# Shaping an antibody Fv against a prealbumin-like fold domain

Our target is a prealbumin-like fold domain-containing protein from Bacillales, and the sequence we use may be just one domain of it.

Here is the target: MKSKKGELASLTGQIQKAKGAPKILQAGKYTVGKDLPAGRYLATPVGSGSNFVVWDYSGGLEVNTILGSNGNPSYTFEADDEYTIQTEATVKLSPIQ

And here is the starting antibody Fv: VH: QVQLQESGPGLVKPSETLSLTCTVSGFFSKDTLWHWVRQAPGKGLEWLGVINLSGKTKYNTPFTSRLTISVDTSKNQFSLKLSSVTAADTAVYYCARAEKDTIDHWGQGTLVTVSS VL: EIVLTQSPDFQSVTPKEKVTITCRASQSIASYLHWYQQKPDQSPKLLIKHASTLHSGIPSRFSGSGSGTDFTLTINSLEAEDAATYYCQQLYSRPYTFGQGTKLEIK

Here is the predicted structure of the unmutated complex.
Amino acid sequence: MKSKKGELASLTGQIQKAKGAPKILQAGKYTVGKDLPAGRYLATPVGSGSNFVVWDYSGGLEVNTILGSNGNPSYTFEADDEYTIQTEATVKLSPIQ
Amino acid sequence: QVQLQESGPGLVKPSETLSLTCTVSGFFSKDTLWHWVRQAPGKGLEWLGVINLSGKTKYNTPFTSRLTISVDTSKNQFSLKLSSVTAADTAVYYCARAEKDTIDHWGQGTLVTVSS
Amino acid sequence: EIVLTQSPDFQSVTPKEKVTITCRASQSIASYLHWYQQKPDQSPKLLIKHASTLHSGIPSRFSGSGSGTDFTLTINSLEAEDAATYYCQQLYSRPYTFGQGTKLEIK
């Protein structure tokens, strides 16, 4: 019960410390290199789910997914400077290796 | 009221470098992207590459060793250099403007012939 | 690489008739497909963006539909000026690709 949740939380915290703190993004549009650093991220929904889109710096789609109960429970992606992240609901971006 | 105009030599010898310039009139923003696309005689459209305002580029894979796209914002110009050309590079070359994923303005195109 | 296959390659059409052109993608591209018109000796002209959104200034007889892998361009009452080659294009994934084109001629 609590011991399993505590173990998972500790492991999650170690991974995030090795790369940086998670970022909570409310619905909106964000620029990588300005609103958050470039890197590899795990995206998880904060709530019921939403469209989650990432555009690369050449205008191409890097990510186009739905996070949540009728979509992906999480999504891993790489983001470089000048990428655009567009989310329709609150999302948690956790830096990963 | 965006206008694009290609300029450069219409005849290039094999093994030399094809060089074109696109002059843009009108406005540009940080979301504007600049493309080069070509069309061989009687054939379809082939995407060559794209450059953003900060100079970051993406090239179509067969061209990565031969193609250079650059931008000079002080002159409102972007350019194409394609090295080591052969007859297969004979085409009409278009410069184009995009808003993110949508090319919405094209230049008139310029025919470049690769011939001895 | 995403291949776009158009059908038909060529069609001869009577004015005022309805014309349907299809574009099939080799994998899902959601709705990230554009349609262009190219008249002889002219540069391409954007008609439809994102599968179904009519570009500003384009006559309402043009429409687009579809998502995923199957897309359709429709001309609901063909005009003589619509004789051209039509291309679909995807910007979903690099390299950005075009269909092979569909040439329309007027009978």

The site centres on a target loop running from Asp56 through Tyr57, Ser58, Gly59 and Gly60 to Leu61. Beside it, Asp80, Asp81 and Glu82 form an acidic patch, while neighbouring strands supply Lys29, Thr31, Val53, Trp55, Asn64 and Thr84.

I label binder residues HC for the heavy chain and LC for the light chain, numbering sequentially along each rather than by an antibody convention. Each mutant is built on, and compared with, the best design so far, the incumbent. All structures and binding effects here are computed, and would take experiments to confirm.

## 1. HC Asn52→Leu

In the HC Asn52→Leu mutant, predicted recognition of the target is far poorer than in the incumbent, our starting design. The asparagine, in CDR-H2, hydrogen bonds to target Glu82. Leucine is similar in size but cannot make that bond, and the mutant has no reliably modelled position on the target. We can only infer that this spot needs a polar group. The asparagine stays.

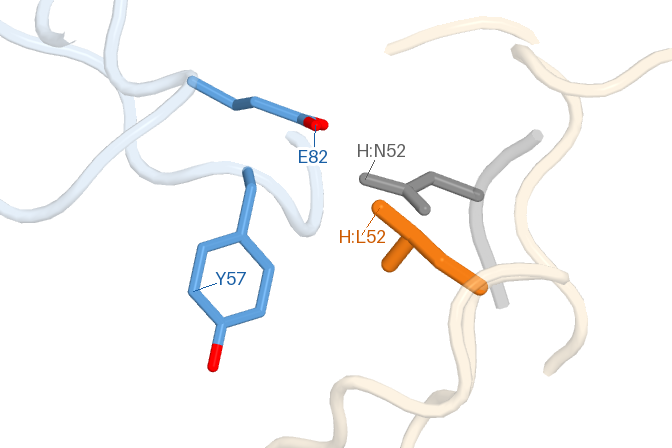
HC Asn52→Leu beside target Tyr57 and Glu82, with the old side chain gray, the new one orange and target residues blue. Only one of the repeated predictions is pictured each time, with dashes for its possible hydrogen bonds; only those that persist from model to model count as bonds in the text.

## 2. HC Lys56→Phe

Now, when it comes to HC Lys56→Phe, predicted binding gets far worse. This CDR-H2 lysine rests against target Tyr57 and Glu82, putting a positive charge near the acidic patch. With phenylalanine, the complex is too uncertain for us to read its contacts. The lost charge is a plausible cause, and we keep the lysine.

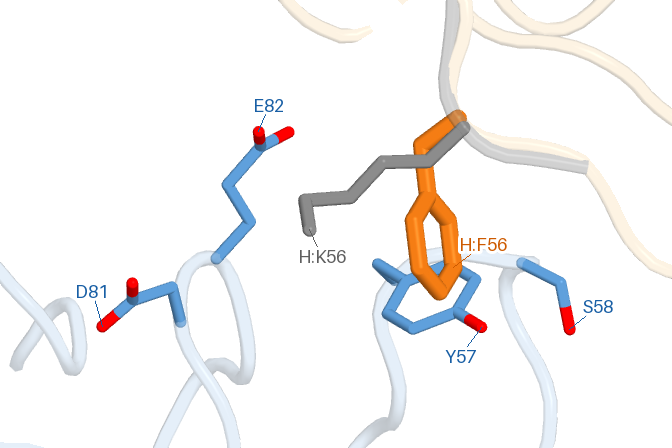
HC Lys56→Phe, laid onto the earlier design's pose, with target Tyr57, Ser58, Asp81 and Glu82.

## 3. HC Lys56→Arg

The HC Lys56→Arg mutant looks, in prediction, like a better binder than the incumbent. Arginine keeps the lysine's packing against target Tyr57, and adds salt bridges to Asp80 and Glu82 and a hydrogen bond to the backbone of Asp81. Its broad guanidinium group can engage several oxygens at once, which probably suits this cluster of acids. This mutant becomes the incumbent.

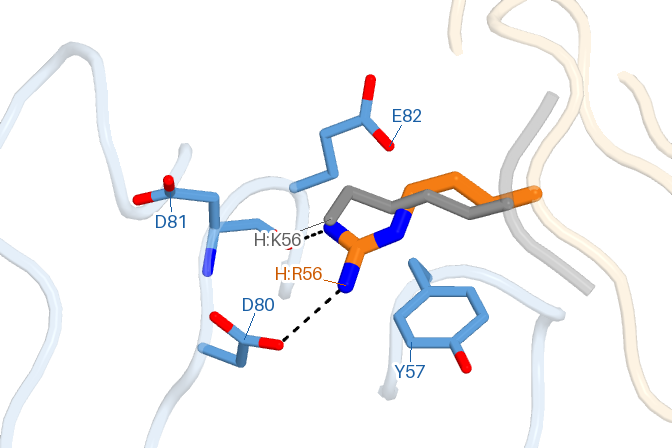
HC Lys56→Arg with target Tyr57, Asp80, Asp81 and Glu82.

## 4. LC Tyr92→Ile

Should we make LC Tyr92→Ile, recognition is expected to continue essentially unaltered. Either side chain at this CDR-L3 position lies against target Leu61, and the isoleucine mutant adds a bond between their backbones. LC Tyr96 gains a hydrogen bond to target Ser58, but HC Asn52 loses its bond to the target Tyr57 backbone, and HC Arg56 its salt bridge to Glu82. Gains and losses may cancel, and the tyrosine stays.

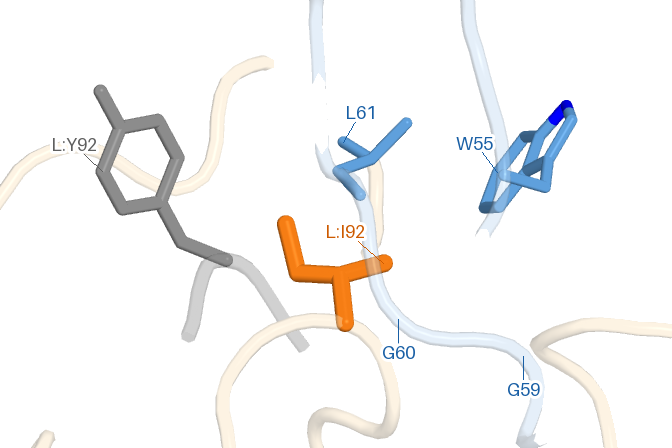
LC Tyr92→Ile with target Trp55, Gly59, Gly60 and Leu61.

## 5. LC Tyr96→Arg

Next to the incumbent, the LC Tyr96→Arg mutant is predicted to bind about equally well. The tyrosine, also in CDR-L3, hydrogen bonds to the backbone of target Gly59 and Gly60, whereas arginine reaches only Gly59. Another long polar side chain can apparently serve this stretch of backbone, but with no advantage, so we retain the tyrosine.

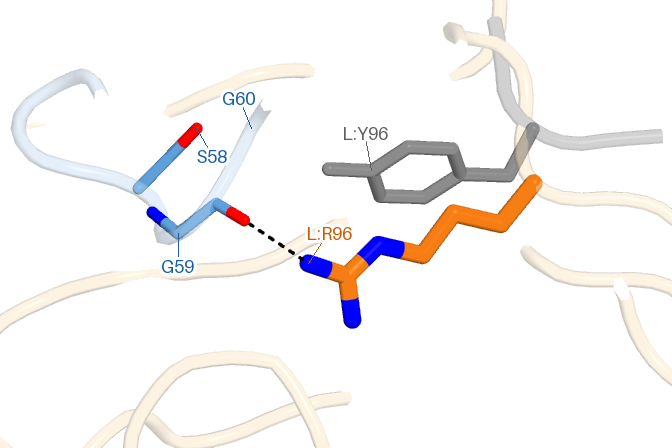
LC Tyr96→Arg with target Ser58, Gly59 and Gly60.

## 6. HC Ser54→Lys

In the HC Ser54→Lys mutant, modelled recognition is poorer than in the incumbent. You might expect a lysine to pair with target Glu82, yet it merely leans on that residue, where the CDR-H2 serine makes a hydrogen bond. HC Val50 gains contact with target Ser58, but HC Asn52 lets go of the target Tyr57 backbone, and HC Lys30 ends up near the like-charged target Lys34. A short, well-placed donor seems more useful here than extra charge. We keep serine.

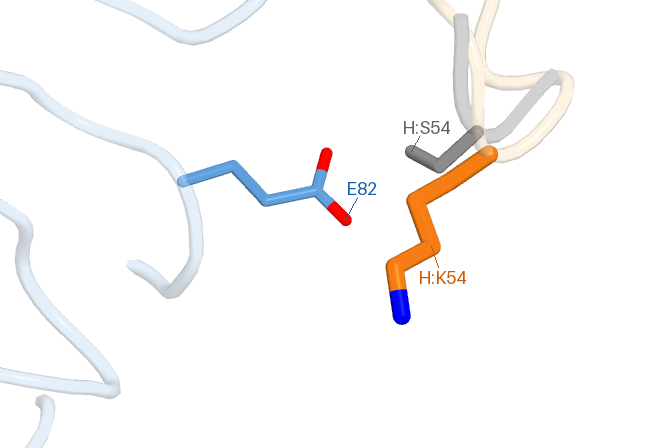
HC Ser54→Lys with target Glu82.

## 7. LC Arg94→Gln

When it comes to LC Arg94→Gln, predicted binding stays about where it was. Glutamine preserves this CDR-L3 arginine's hydrogen bond to target Ser58 but gives up its salt bridge to Asp56. Among several shifts elsewhere, HC Lys58 picks up that same aspartate, which may be why the charge is dispensable. The incumbent stands.

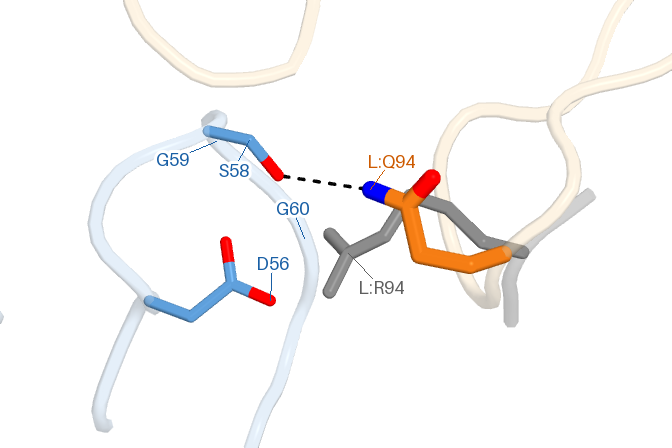
LC Arg94→Gln with target Asp56, Ser58, Gly59 and Gly60.

## 8. HC Arg56→Val

The HC Arg56→Val mutant looks like a far worse binder than the incumbent, as modelled. Arginine spans from target Tyr57 to the acidic patch, and valine has neither the length nor the charge to do so. That is a chemical inference, because no trustworthy arrangement of the complex emerges. We hold on to arginine.

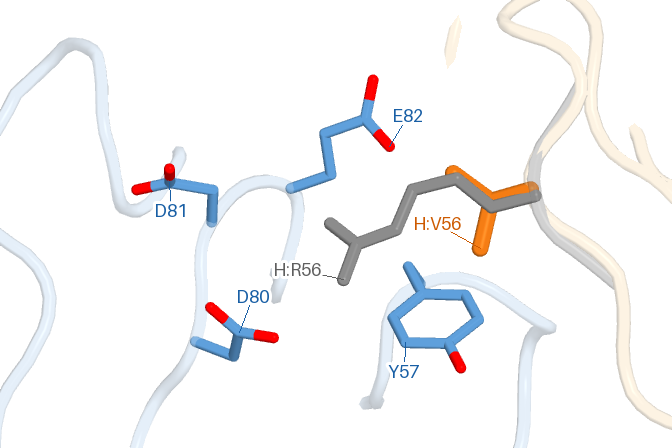
HC Arg56→Val, laid onto the earlier design's pose, with target Tyr57, Asp80, Asp81 and Glu82.

## 9. HC Lys100→Leu

Should we make HC Lys100→Leu, recognition is predicted to improve. This CDR-H3 lysine lies against target Trp55 and hydrogen bonds to Gln86, but its charge sits close to target Lys29. Leucine keeps the Trp55 contact and adds packing against Thr84. The Gln86 bond goes, as does the bond from LC Tyr96 to the target Gly60 backbone. Relief from repulsion and a better nonpolar fit probably outweigh those losses. We carry leucine forward.

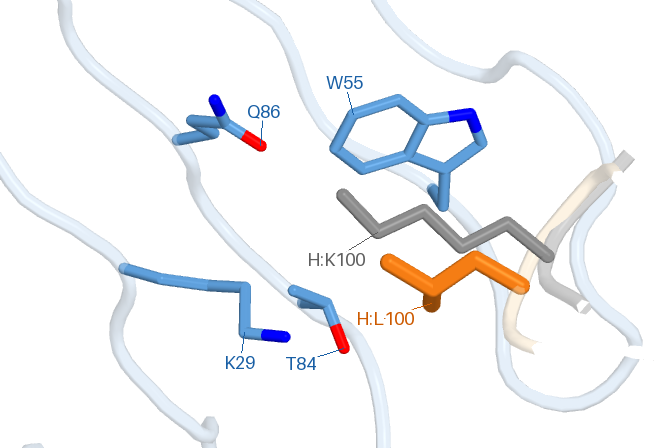
HC Lys100→Leu with target Lys29, Trp55, Thr84 and Gln86.

## 10. HC Leu33→Val

Next to the incumbent, the HC Leu33→Val mutant is computed to bind better. Both side chains at this CDR-H1 position touch target Ser58, and with valine in place, HC Val50 meets that serine as well. The smaller residue may let the target loop settle more snugly against the heavy chain. Valine joins the incumbent.

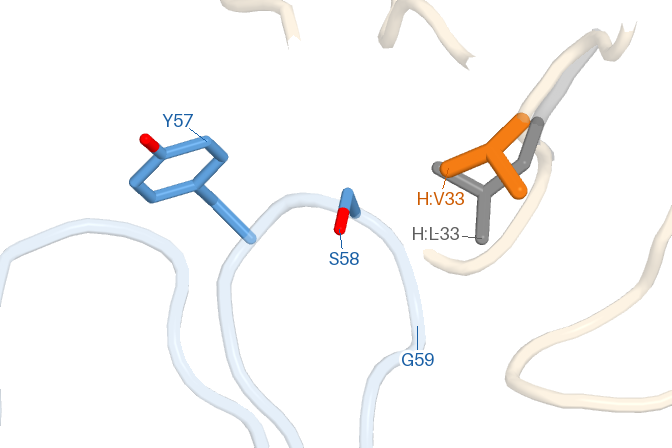
HC Leu33→Val with target Tyr57, Ser58 and Gly59.

## 11. HC Thr32→Tyr

In the HC Thr32→Tyr mutant, predicted recognition is roughly equal to the incumbent's. Neither residue makes lasting contact with the target. Their CDR-H1 neighbours do change: HC Lys30 parts from target Thr31, and HC Asp31 loses its salt bridge to target Lys29. That suggests these contacts contribute little. We stay with threonine.

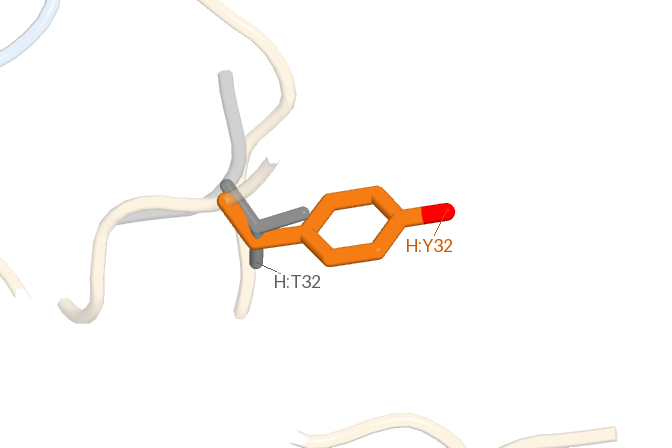
HC Thr32→Tyr, with no target residue near enough to be drawn.

## 12. HC Lys58→Ser

Now, with HC Lys58→Ser, computed binding gets far worse. The CDR-H2 lysine lies along target Tyr57, which serine only grazes. New backbone hydrogen bonds appear elsewhere, but LC Arg94 loses its bond to target Ser58. Remember that lysine has a long hydrocarbon stem as well as a charge; losing that stem against the aromatic ring is a likely cost. The lysine stays.

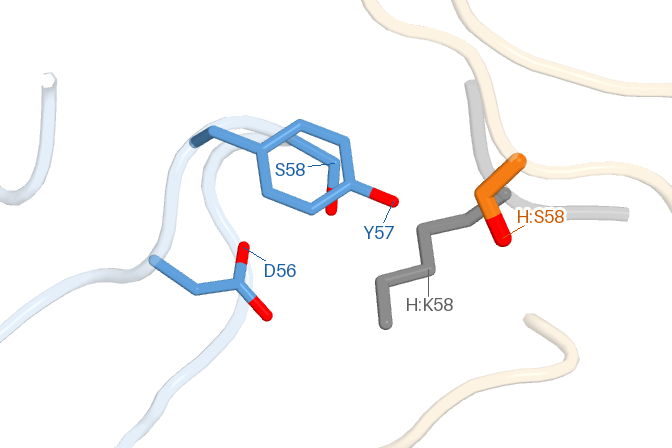
HC Lys58→Ser with target Asp56, Tyr57 and Ser58.

## 13. HC Lys30→Ser

The HC Lys30→Ser mutant looks, in prediction, like neither a better nor a worse binder. This CDR-H1 lysine packs and hydrogen bonds with target Thr31, while serine hardly reaches it. As in mutant 11, the Thr31 contact seems expendable, so the same substitution can matter greatly at one position and little at another. The incumbent is unchanged.

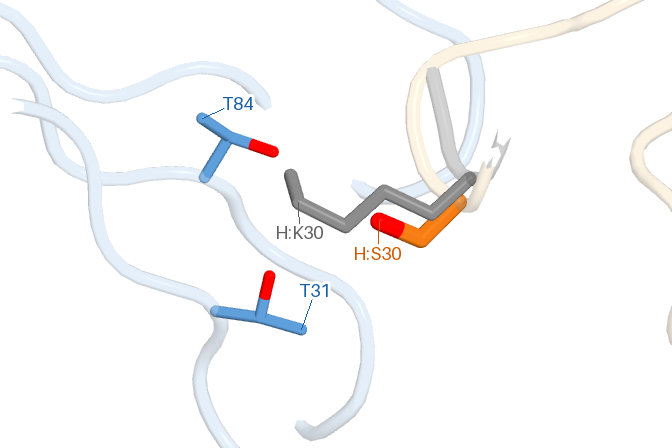
HC Lys30→Ser with target Thr31 and Thr84.

## 14. LC Arg94→Lys

Should we make LC Arg94→Lys, recognition is expected to remain much the same. Lysine reproduces arginine's salt bridge to target Asp56 and hydrogen bond to Ser58. HC Lys58 also pairs with target Asp56, and HC Asp101 gains a backbone bond to target Gly59, without evident benefit. Alongside the glutamine result, this suggests that various long polar residues will do. We keep arginine.

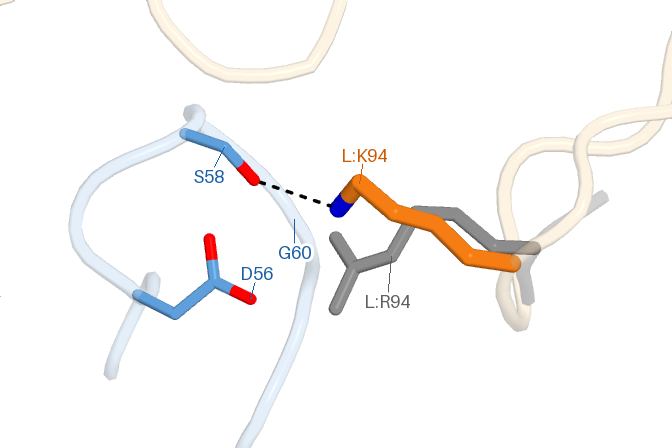
LC Arg94→Lys with target Asp56, Ser58 and Gly60.

## 15. HC Arg56→Ser

Next to the incumbent, the HC Arg56→Ser mutant is predicted to bind far worse. Serine still touches target Tyr57, and the backbone of HC Thr57 gains a hydrogen bond to that tyrosine. But arginine's links to target Asp80, Asp81 and Glu82 all vanish. Contact with the tyrosine apparently cannot make up for leaving the acidic patch, so we set this mutant aside.

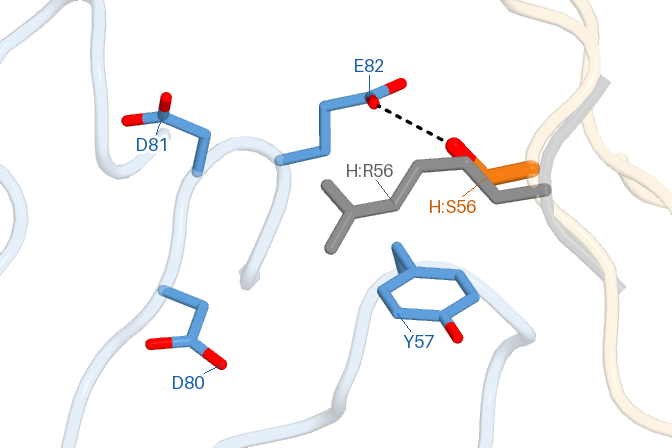
HC Arg56→Ser with target Tyr57, Asp80, Asp81 and Glu82.

## 16. HC Arg56→His

In the HC Arg56→His mutant, computed recognition is poorer than in the incumbent. Histidine maintains the packing against target Tyr57 and hydrogen bonds to Glu82, which may explain why it costs less than serine. Shorter than arginine and mostly neutral, it forms neither the salt bridges nor the bond to the target Asp81 backbone. Arginine remains.

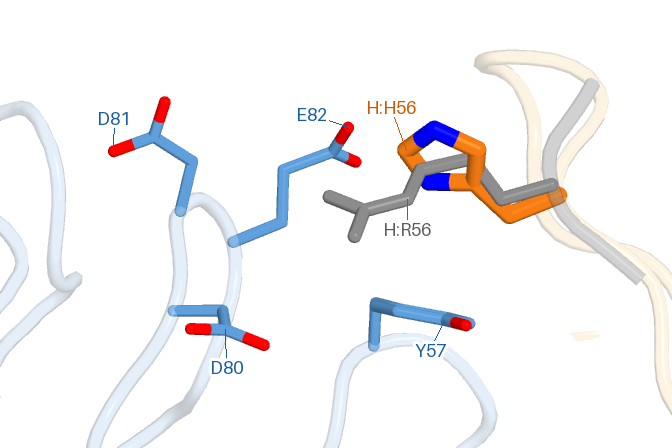
HC Arg56→His with target Tyr57, Asp80, Asp81 and Glu82.

## 17. HC Arg56→Tyr

When it comes to HC Arg56→Tyr, predicted binding gets far worse. The new ring rests against target Tyr57 and Glu82 but replaces none of arginine's polar bonds. HC Asn52 also loses target Glu82, and HC Leu100 loses target Thr84, although the light chain gains contacts with Trp55 and Gly60. Bulk seems a poor substitute for charge here, and we keep arginine.

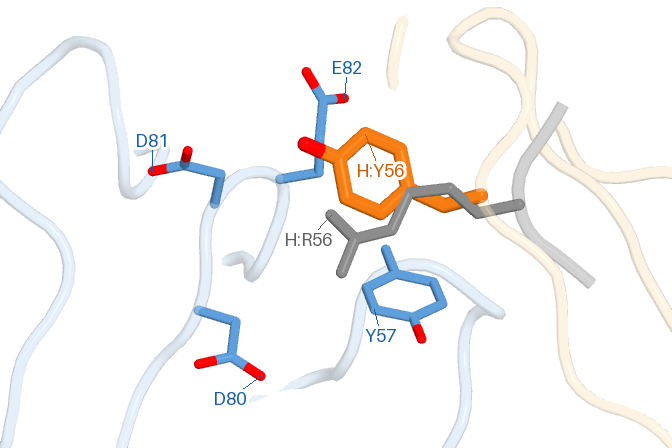
HC Arg56→Tyr with target Tyr57, Asp80, Asp81 and Glu82.

## 18. LC Leu91→Ala

The LC Leu91→Ala mutant looks like a better binder than the incumbent, as modelled. This CDR-L3 leucine has no persistent target contact, and alanine only brushes target Leu61. Around it, the salt bridge to target Asp56 passes from LC Arg94 to HC Lys58, and LC Arg94 gains a bond to the target Ser58 backbone. Removing bulk may let the neighbours adjust, but the contacts do not clearly explain the gain. We adopt alanine.

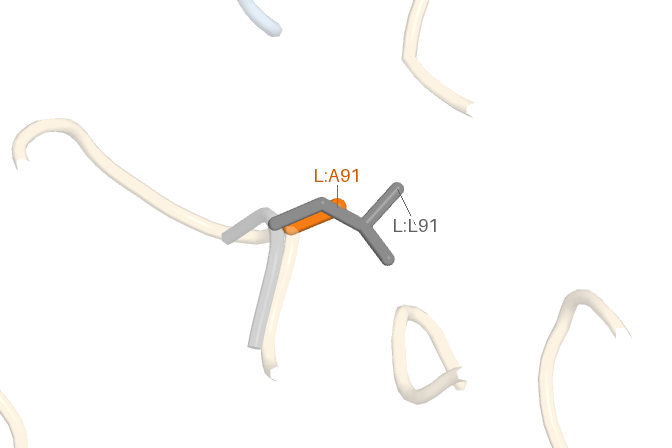
LC Leu91→Ala, with no target residue near enough to be drawn.

## The resulting design

The best design overall combines HC Leu33→Val, HC Lys56→Arg, HC Lys100→Leu and LC Leu91→Ala. It is predicted to bind far better than the start, and its interface is modelled with confidence.

Here is its sequence: VH: QVQLQESGPGLVKPSETLSLTCTVSGFFSKDTVWHWVRQAPGKGLEWLGVINLSGRTKYNTPFTSRLTISVDTSKNQFSLKLSSVTAADTAVYYCARAELDTIDHWGQGTLVTVSS VL: EIVLTQSPDFQSVTPKEKVTITCRASQSIASYLHWYQQKPDQSPKLLIKHASTLHSGIPSRFSGSGSGTDFTLTINSLEAEDAATYYCQQAYSRPYTFGQGTKLEIK

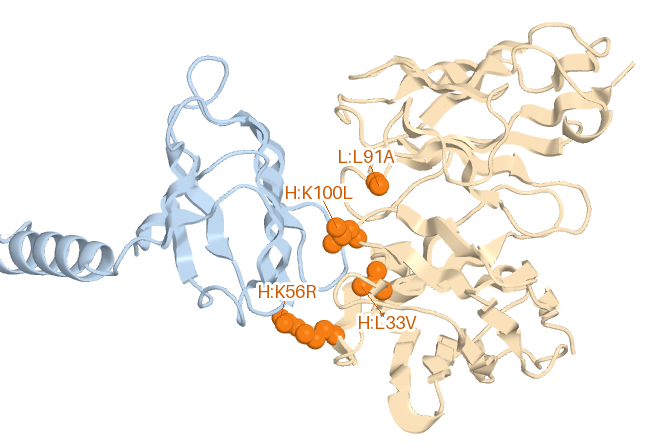
The whole final complex, with the target pale blue, the binder pale orange and the side chains that differ from the start as orange spheres.

## What this target wants from a binder

So what do the predictions favor? Above all, they favor a CDR-H2 matched to target Tyr57 and the acidic patch. That means arginine at HC 56, for its reach, charge and hydrogen bonding, and compact donors, HC Asn52 and HC Ser54, facing target Glu82. It also means a long side chain like lysine at HC 58, lying along target Tyr57 within reach of Asp56.

Near target Trp55 and Lys29, the preference changes, and nonpolar leucine at HC 100 fares better than lysine. Smaller residues are favored at HC 33 and LC 91, valine and alanine respectively. LC 92, LC 94 and LC 96 tolerate the alternatives we have seen, each of which keeps some contact with the target loop, and the substitutions at HC 30 and HC 32 make little difference.

For predicted binding, avoid short or aromatic residues at HC 56, a hydrophobic residue like leucine at HC 52, a long one like lysine at HC 54, and cutting HC 58 back to serine. And do not add positive charge simply because the site has an acidic patch: it appears to help only where the side chain is placed to use it.